# Nanobody replacements against a SnoaL-like protein

The target is a SnoaL-like domain-containing protein from *Nocardioides*.

Target sequence: MERAAYETAVVEYDAFIKRSDAFYAAGETTVEAKRFFQRYAVDWSIAWGNLAQVANNGITVGGTTRTVWTKPRSIKLGADLGDVIVVRRCLDESGRVIKQNGKTVDQPQFDEPHVYTIRLEKRPEEDRWRSGIAEQGQTC

Starting nanobody, numbered sequentially along the chain: QVQLQESGGGLVQAGGSLRLSCAASGSVFGFNSMTWYRQAPGKQREWVATMLREGDTEYASSVEGRFTLSRDNAKNTVYLQMNSLKPEDTAVYYCNLRFSGYGYWGQGTQVTVSS

A model of the two together, with the target as the first chain:
């Protein structure tokens, strides 16, 4: 039960970050991007606001990443407000390409892999997991 | 646009203490995680500590037990209390506010720990 929920939540998180990364690579603040975050983000106004902030400053976040490992930190199913899974992920971001107004900018926080903490939520009335903002922590 | 201002650096003897501040201003859509990095002469920029949105903290093993993060949400400010300072802690300290891989950087504040 917990393993199946965790595996499903991670698959849905991977789909979420793929789509979110595409919006950041395009630097677009479209209605489509807003609706996407409204449907699939835990804190949609923060997720949308972060994209808007980056895009409004002429920034695009392209390139690639590599997942080194993913592990559950906590799995809490069946609460009154739904299911919550906290995931930790070691992510190598050295392949990211950041541009501002068309010019590549150095981002030294990508020089080493870091652990990210991600909160995933499934609300009682919904058939999907929502993704929280990945928060960078220690190196890995 | 987001602006970060570090302060609180200076010269201190080994065993001493300093408190760094990182204040965020501009169009901040709530507090994302705030991270301290440092860069010693001739070395790469090194992760030091992160304050997560919910208030949890993480520290590099080299500073754990000696450095403490705190924050004042009303001022959009994160503090790094540095105790039991060592000459190895000498570096320019930078704060970083992260959005999906992109980070806004401050200009840095110099910390010098003399023997």
């Amino acid at each position: 039960m917990e393993r199946a929920a965790y595996e499903t939540a991670v698959v849905e998180y991977d789909a979420f970050i793929k789509r979110s990364d595409a919006f950041y690579a395009a630097g677009e603040t479209t209605v489509e991007a807003k609706r996407f975050f409204q449907r699939y983000a835990v804190d949609w106004s923060i997720a949308w606001g972060n994209l808007a902030q980056v895009a409004n400053n002429g920034i695009t976040v392209g390139g690639t990443t590599r997942t080194v490992w993913t592990k559950p930190r906590s799995i809490k199913l069946g609460a009154d407000l739904g299911d919550v899974i906290v995931v930790r992920r070691c992510l190598d971001e050295s392949g990211r390409v950041i541009k501002q107004n068309g010019k590549t900018v150095d981002q030294p926080q990508f020089d080493e892999p870091h652990v990210y903490t991600i909160r995933l939520e499934k609300r009682p009335e919904e058939d999907r997991w929502r993704s929280g903002i990945a928060e960078q922590g220690q190196t890995c | 646009q987001v602006q970060l201002q570090e302060s609180g650096g200076g010269l201190v003897q080994a065993g001493g203490s300093l408190r760094l501040s990182c204040a965020a201003s501009g169009s901040v859509f709530g507090f994302n995680s705030m991270t301290w990095y440092r860069q010693a002469p001739g070395k790469q920029r090194e992760w030091v500590a992160t304050m997560l949105r919910e208030g949890d903290t993480e520290y590099a093993s080299s500073v754990e037990g000696r450095f403490t993060l705190s924050r004042d949400n009303a001022k959009n400010t994160v503090y790094l209390q540095m105790n039991s300072l060592k000459p190895e802690d000498t570096a320019v300290y930078y704060c970083n506010l992260r959005f999906s891989g992109y980070g806004y950087w401050g200009q840095g504040t110099q910390v010098t720990v003399s023997s």

All structures and outcomes here are computed rather than measured, with each replacement judged by comparing the scores of predicted interfaces.

## p.Ser100Thr

In the binder's CDR3, p.Ser100Thr is predicted to be neutral. Serine and threonine both lie against target Tyr24, and the extra methyl finds no new partner. The starting design remains the parent, the best design so far.

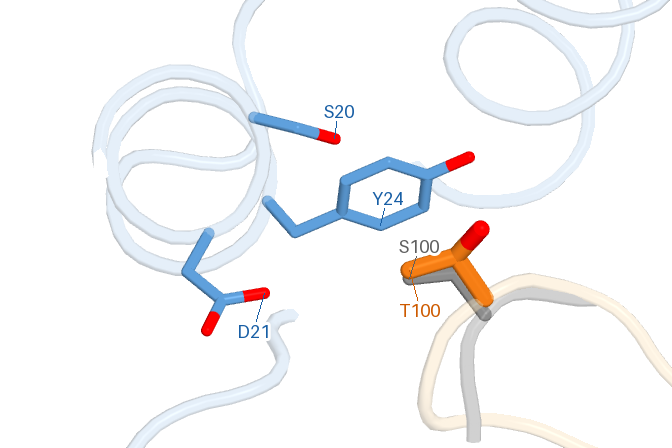
The p.Ser100Thr site, with the old side chain gray, the new one orange, and target Ser20, Asp21 and Tyr24 blue. Only one of the repeated predictions is pictured each time, with dashes for its possible hydrogen bonds; a bond that most other predictions lack is treated as absent in the text.

## p.Ser27His

The CDR1 mutant p.Ser27His scores level with the parent and is set aside. A backbone hydrogen bond to target Gln53 gives way to packing against the same residue, apparently an even trade.

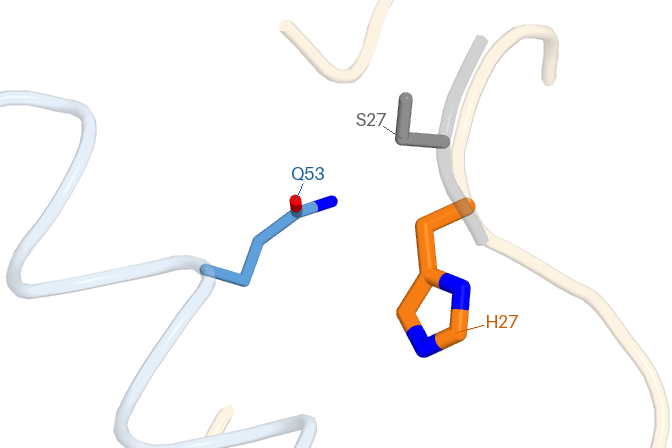
Replacement p.Ser27His beside target Gln53.

## p.Tyr104Arg

With p.Tyr104Arg in CDR3, the modelled interface deteriorates. Tyrosine hydrogen-bonds to target Asn57, whereas arginine finds no stable partner, perhaps because its flexible chain is harder to hold in place. Tyrosine stays.

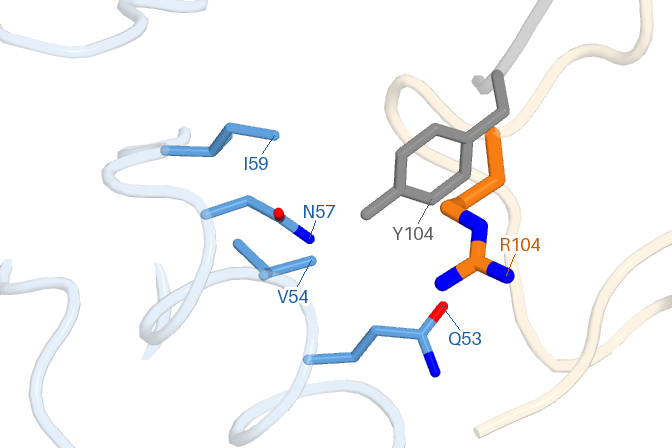
Replacement p.Tyr104Arg with target Gln53, Val54, Asn57 and Ile59.

## p.Ser27Thr

The replacement p.Ser27Thr makes no appreciable predicted difference and is not kept. Threonine only grazes target Gln53, but binder Gly26 takes over the backbone hydrogen bond, which may compensate.

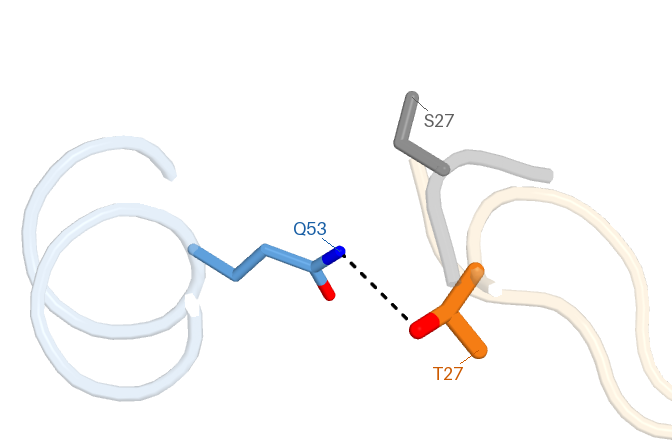
Replacement p.Ser27Thr beside target Gln53.

## p.Leu52Phe

In CDR2, p.Leu52Phe is a predicted gain and becomes the parent. Leucine rests on target Glu135, while phenylalanine spans both Glu135 and Gly137. Glycine leaves the strand's backbone accessible, plausibly making a good seat for a flat ring.

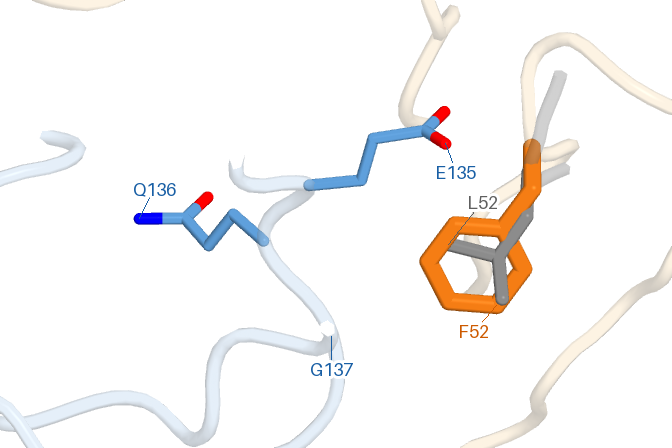
Replacement p.Leu52Phe with target Glu135, Gln136 and Gly137.

## p.Tyr102Gly

The CDR3 replacement p.Tyr102Gly is predicted to be strongly deleterious. The tyrosine sits against target Ile59, Ile98 and Gln107, a largely hydrophobic patch that glycine cannot cover. Binder Gly103 also loses its backbone hydrogen bond to Gln107, suggesting a looser loop.

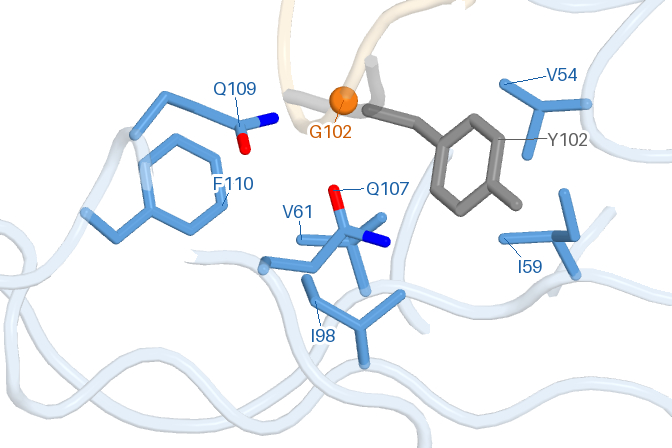
Replacement p.Tyr102Gly amid target residues including Ile59, Ile98 and Gln107.

## p.Glu58Ile

A large predicted loss follows p.Glu58Ile in CDR2. Glutamate forms a salt bridge with target Arg88 and a hydrogen bond to the backbone of target Gln138. Isoleucine can make neither, and its contact with target Gly137 seems a poor substitute.

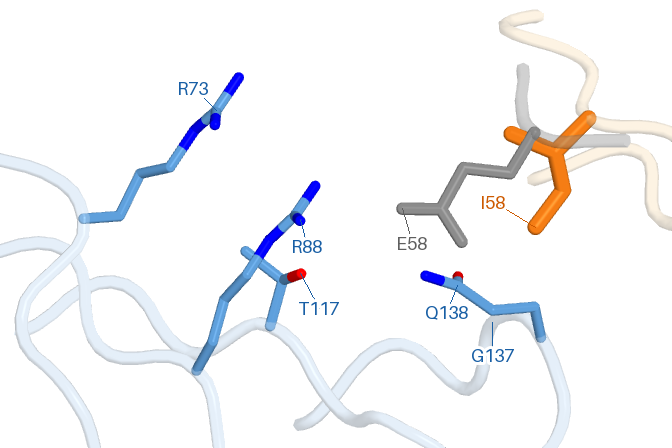
Replacement p.Glu58Ile with target Arg73, Arg88, Gly137 and Gln138.

## p.Phe52Asn

The mutant p.Phe52Asn is far inferior by the score. Asparagine still touches target Glu135 but not Gly137, and binder Thr50 loses its hydrogen bond to the backbone of target Gln136. The side chain may be too short to seat CDR2 on this strand.

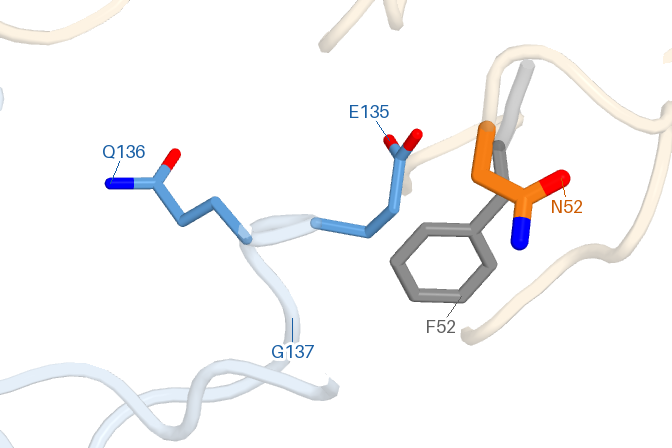
Replacement p.Phe52Asn with target Glu135, Gln136 and Gly137.

## p.Ser100Thr on the Phe52 parent

In this background, p.Ser100Thr is again neutral by the score. Threonine keeps the packing against target Tyr24 but drops the hydrogen bond serine makes to it here, so that bond probably contributes little. Serine is retained.

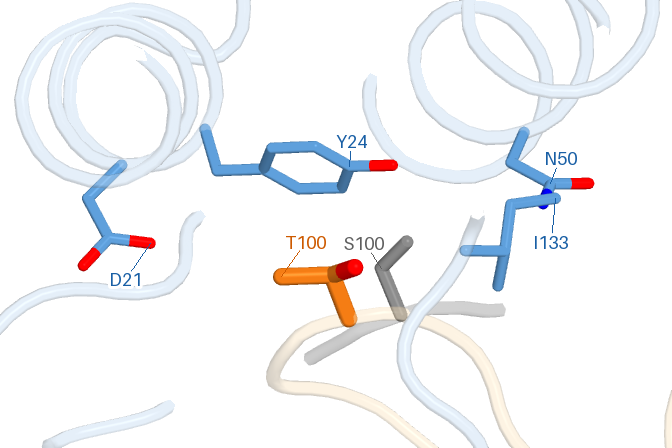
Replacement p.Ser100Thr with target Asp21, Tyr24, Asn50 and Ile133.

## p.Arg53Trp

With p.Arg53Trp in CDR2, the modelled interface deteriorates sharply. The backbone hydrogen bond to target Glu135 survives, and only the contact between binder Trp47 and target His114 disappears, which hardly explains the result. Charge may matter, since arginine pairs with target Asp43 in the starting model, though not in this parent.

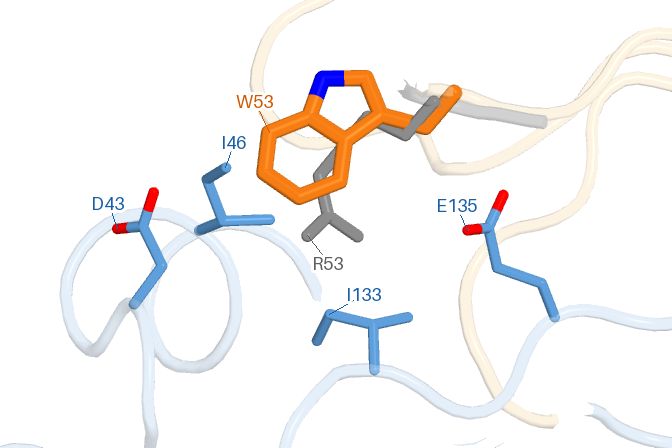
Replacement p.Arg53Trp with target Asp43, Ile46, Ile133 and Glu135.

## p.Phe52Trp

The replacement p.Phe52Trp brings a large predicted loss. The mutant cannot be placed reliably on the target, so its contacts are unknown. The indole may be too bulky for the spot phenylalanine occupies over target Glu135 and Gly137.

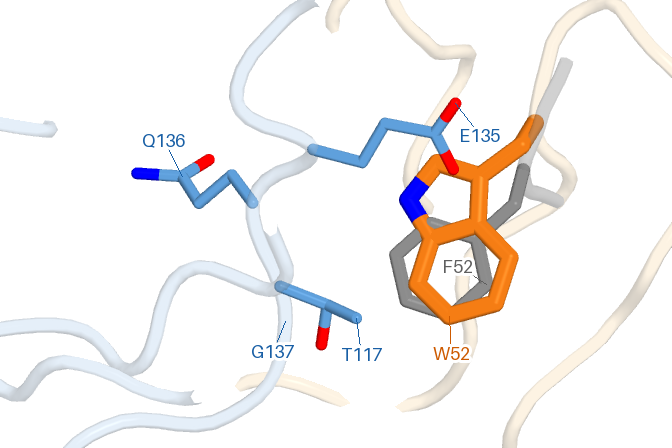
Replacement p.Phe52Trp with target Thr117, Glu135, Gln136 and Gly137.

## p.Gly101Tyr

In CDR3, p.Gly101Tyr is predicted to be beneficial and is carried forward. Glycine scarcely reaches the target, whereas tyrosine nestles against target Tyr24, Val61 and Arg96 and hydrogen-bonds to Asp21. Filling this space appears to outweigh losses elsewhere, including the bond from binder Thr50 to target Gln136.

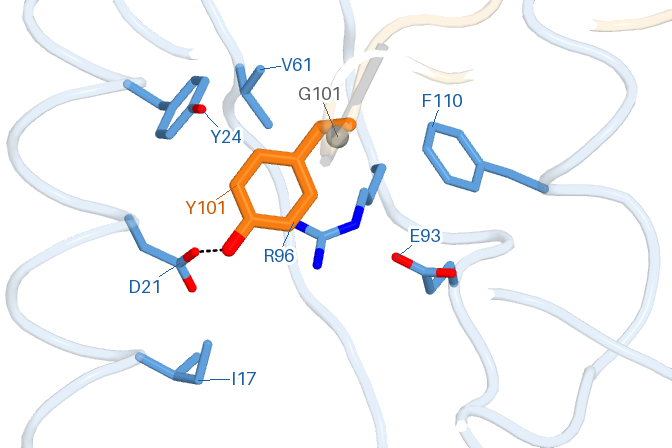
Replacement p.Gly101Tyr amid target residues including Asp21, Tyr24, Val61 and Arg96.

## p.Phe99Thr

The CDR3 mutant p.Phe99Thr is superior by the score and becomes the parent. Phenylalanine leans on target Gln53, while threonine only brushes it and Asn50. Nearby, binder Ser100 trades packing on target Tyr24 for a hydrogen bond to Asn50, and binder Tyr101 gains packing and a hydrogen bond with target Ser20. The smaller residue may let its neighbours settle more favorably.

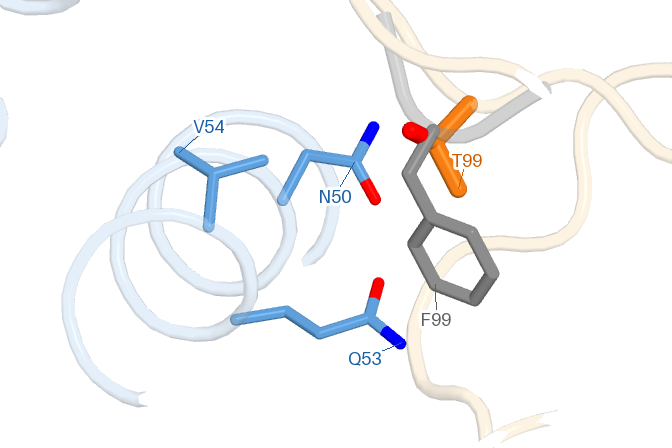
Replacement p.Phe99Thr with target Asn50, Gln53 and Val54.

## p.Arg98Ile

The score hardly moves with p.Arg98Ile in CDR3, so the parent stands. Arginine lies along target Gln109 and Phe110 and hydrogen-bonds to Tyr116; isoleucine instead meets target Gln136. Binder Tyr37 picks up contact with Gln109, possibly offsetting the loss.

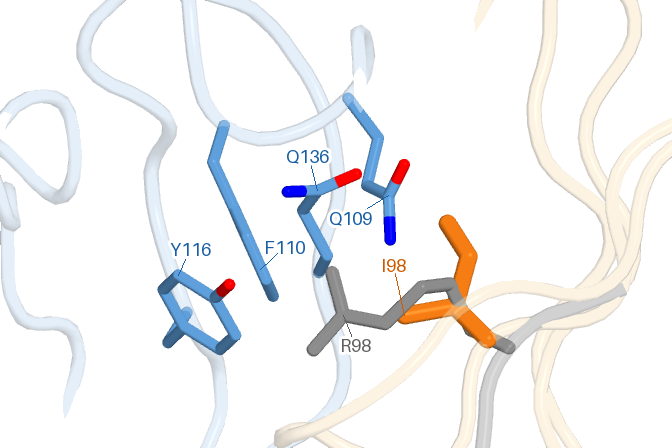
Replacement p.Arg98Ile with target Gln109, Phe110, Tyr116 and Gln136.

## p.Phe52Lys

The replacement p.Phe52Lys is predicted to be neutral and is not adopted. Lysine loses target Gly137 but keeps Glu135 and adds a hydrogen bond to Thr117. Its long chain and new bond may make up for both the missing ring and the nearby positive charges of target Arg73 and Arg88.

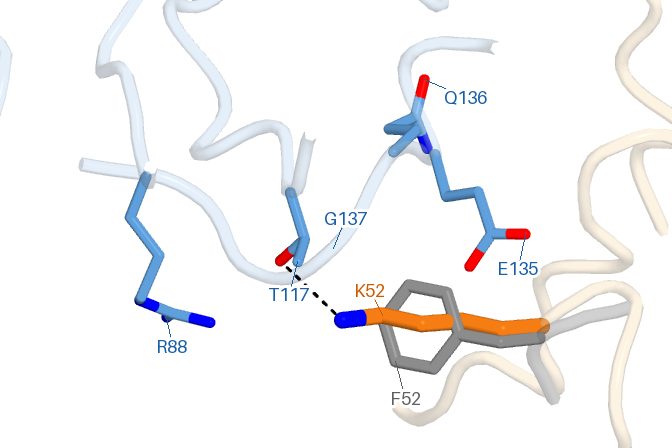
Replacement p.Phe52Lys with target Arg88, Thr117, Glu135 and Gly137.

## p.Arg98Asn

Neither a predicted gain nor a loss comes from p.Arg98Asn, and arginine stays. Asparagine exchanges the contacts with target Gln109, Phe110 and Tyr116 for a hydrogen bond to Gln136. As with isoleucine, the result suggests that this position needs no positive charge.

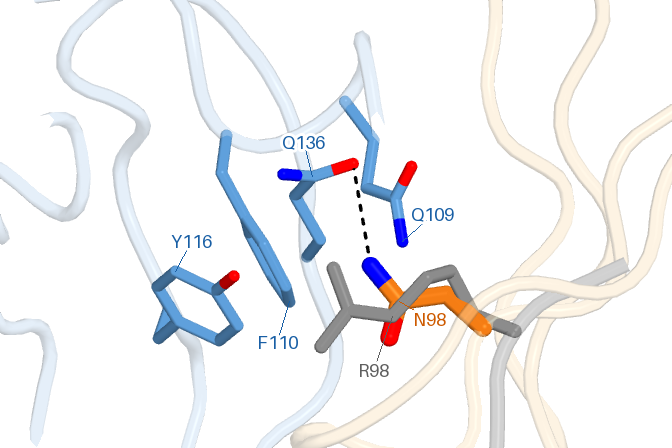
Replacement p.Arg98Asn with target Gln109, Phe110, Tyr116 and Gln136.

## p.Tyr101Phe

The mutant p.Tyr101Phe is inferior by the score. The ring still contacts target Tyr24, Val61 and Arg96, but the hydrogen bonds to target Ser20 and Asp21 vanish. Since only the hydroxyl is removed, those bonds probably supply part of tyrosine's advantage.

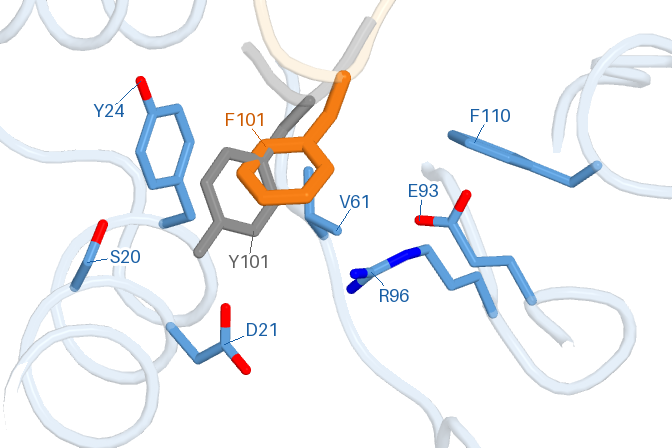
Replacement p.Tyr101Phe with target Ser20, Asp21, Tyr24, Val61 and Arg96.

## The resulting design and what the predictions favor

The best design combines p.Leu52Phe, p.Phe99Thr and p.Gly101Tyr. It is far superior to the start by the score, and its interface is predicted with confidence.

Final sequence: QVQLQESGGGLVQAGGSLRLSCAASGSVFGFNSMTWYRQAPGKQREWVATMFREGDTEYASSVEGRFTLSRDNAKNTVYLQMNSLKPEDTAVYYCNLRTSYYGYWGQGTQVTVSS

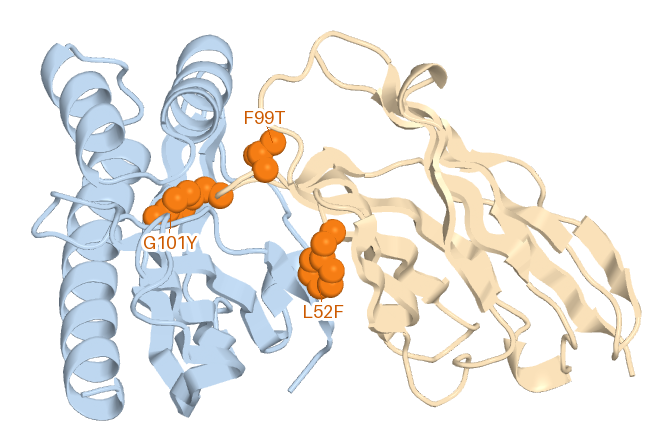
The final complex, with the target pale blue, the binder pale orange, and the side chains that differ from the start as orange spheres.

In the binder's CDR3, the predictions favor tyrosine at 101, with its ring against target Tyr24 and Val61 and its hydroxyl available to Ser20 and Asp21. They also favor keeping Tyr102 on the hydrophobic patch around target Ile59 and Ile98, and Tyr104 within reach of polar partners. Threonine is preferred to phenylalanine at 99, at least alongside Tyr101.

In CDR2, they favor Glu58 opposite target Arg88, and Arg53, which pairs with target Asp43 in the final model. Position 52 seems to need reach without excess bulk: phenylalanine serves, and lysine does about as well.

Binder positions 27, 98 and 100 tolerate the replacements tried but gain nothing from them. The predictions argue against stripping the ring from 102, the hydroxyl from 101 or the carboxylate from 58, and against tryptophan at 52 or 53, asparagine at 52 and arginine at 104.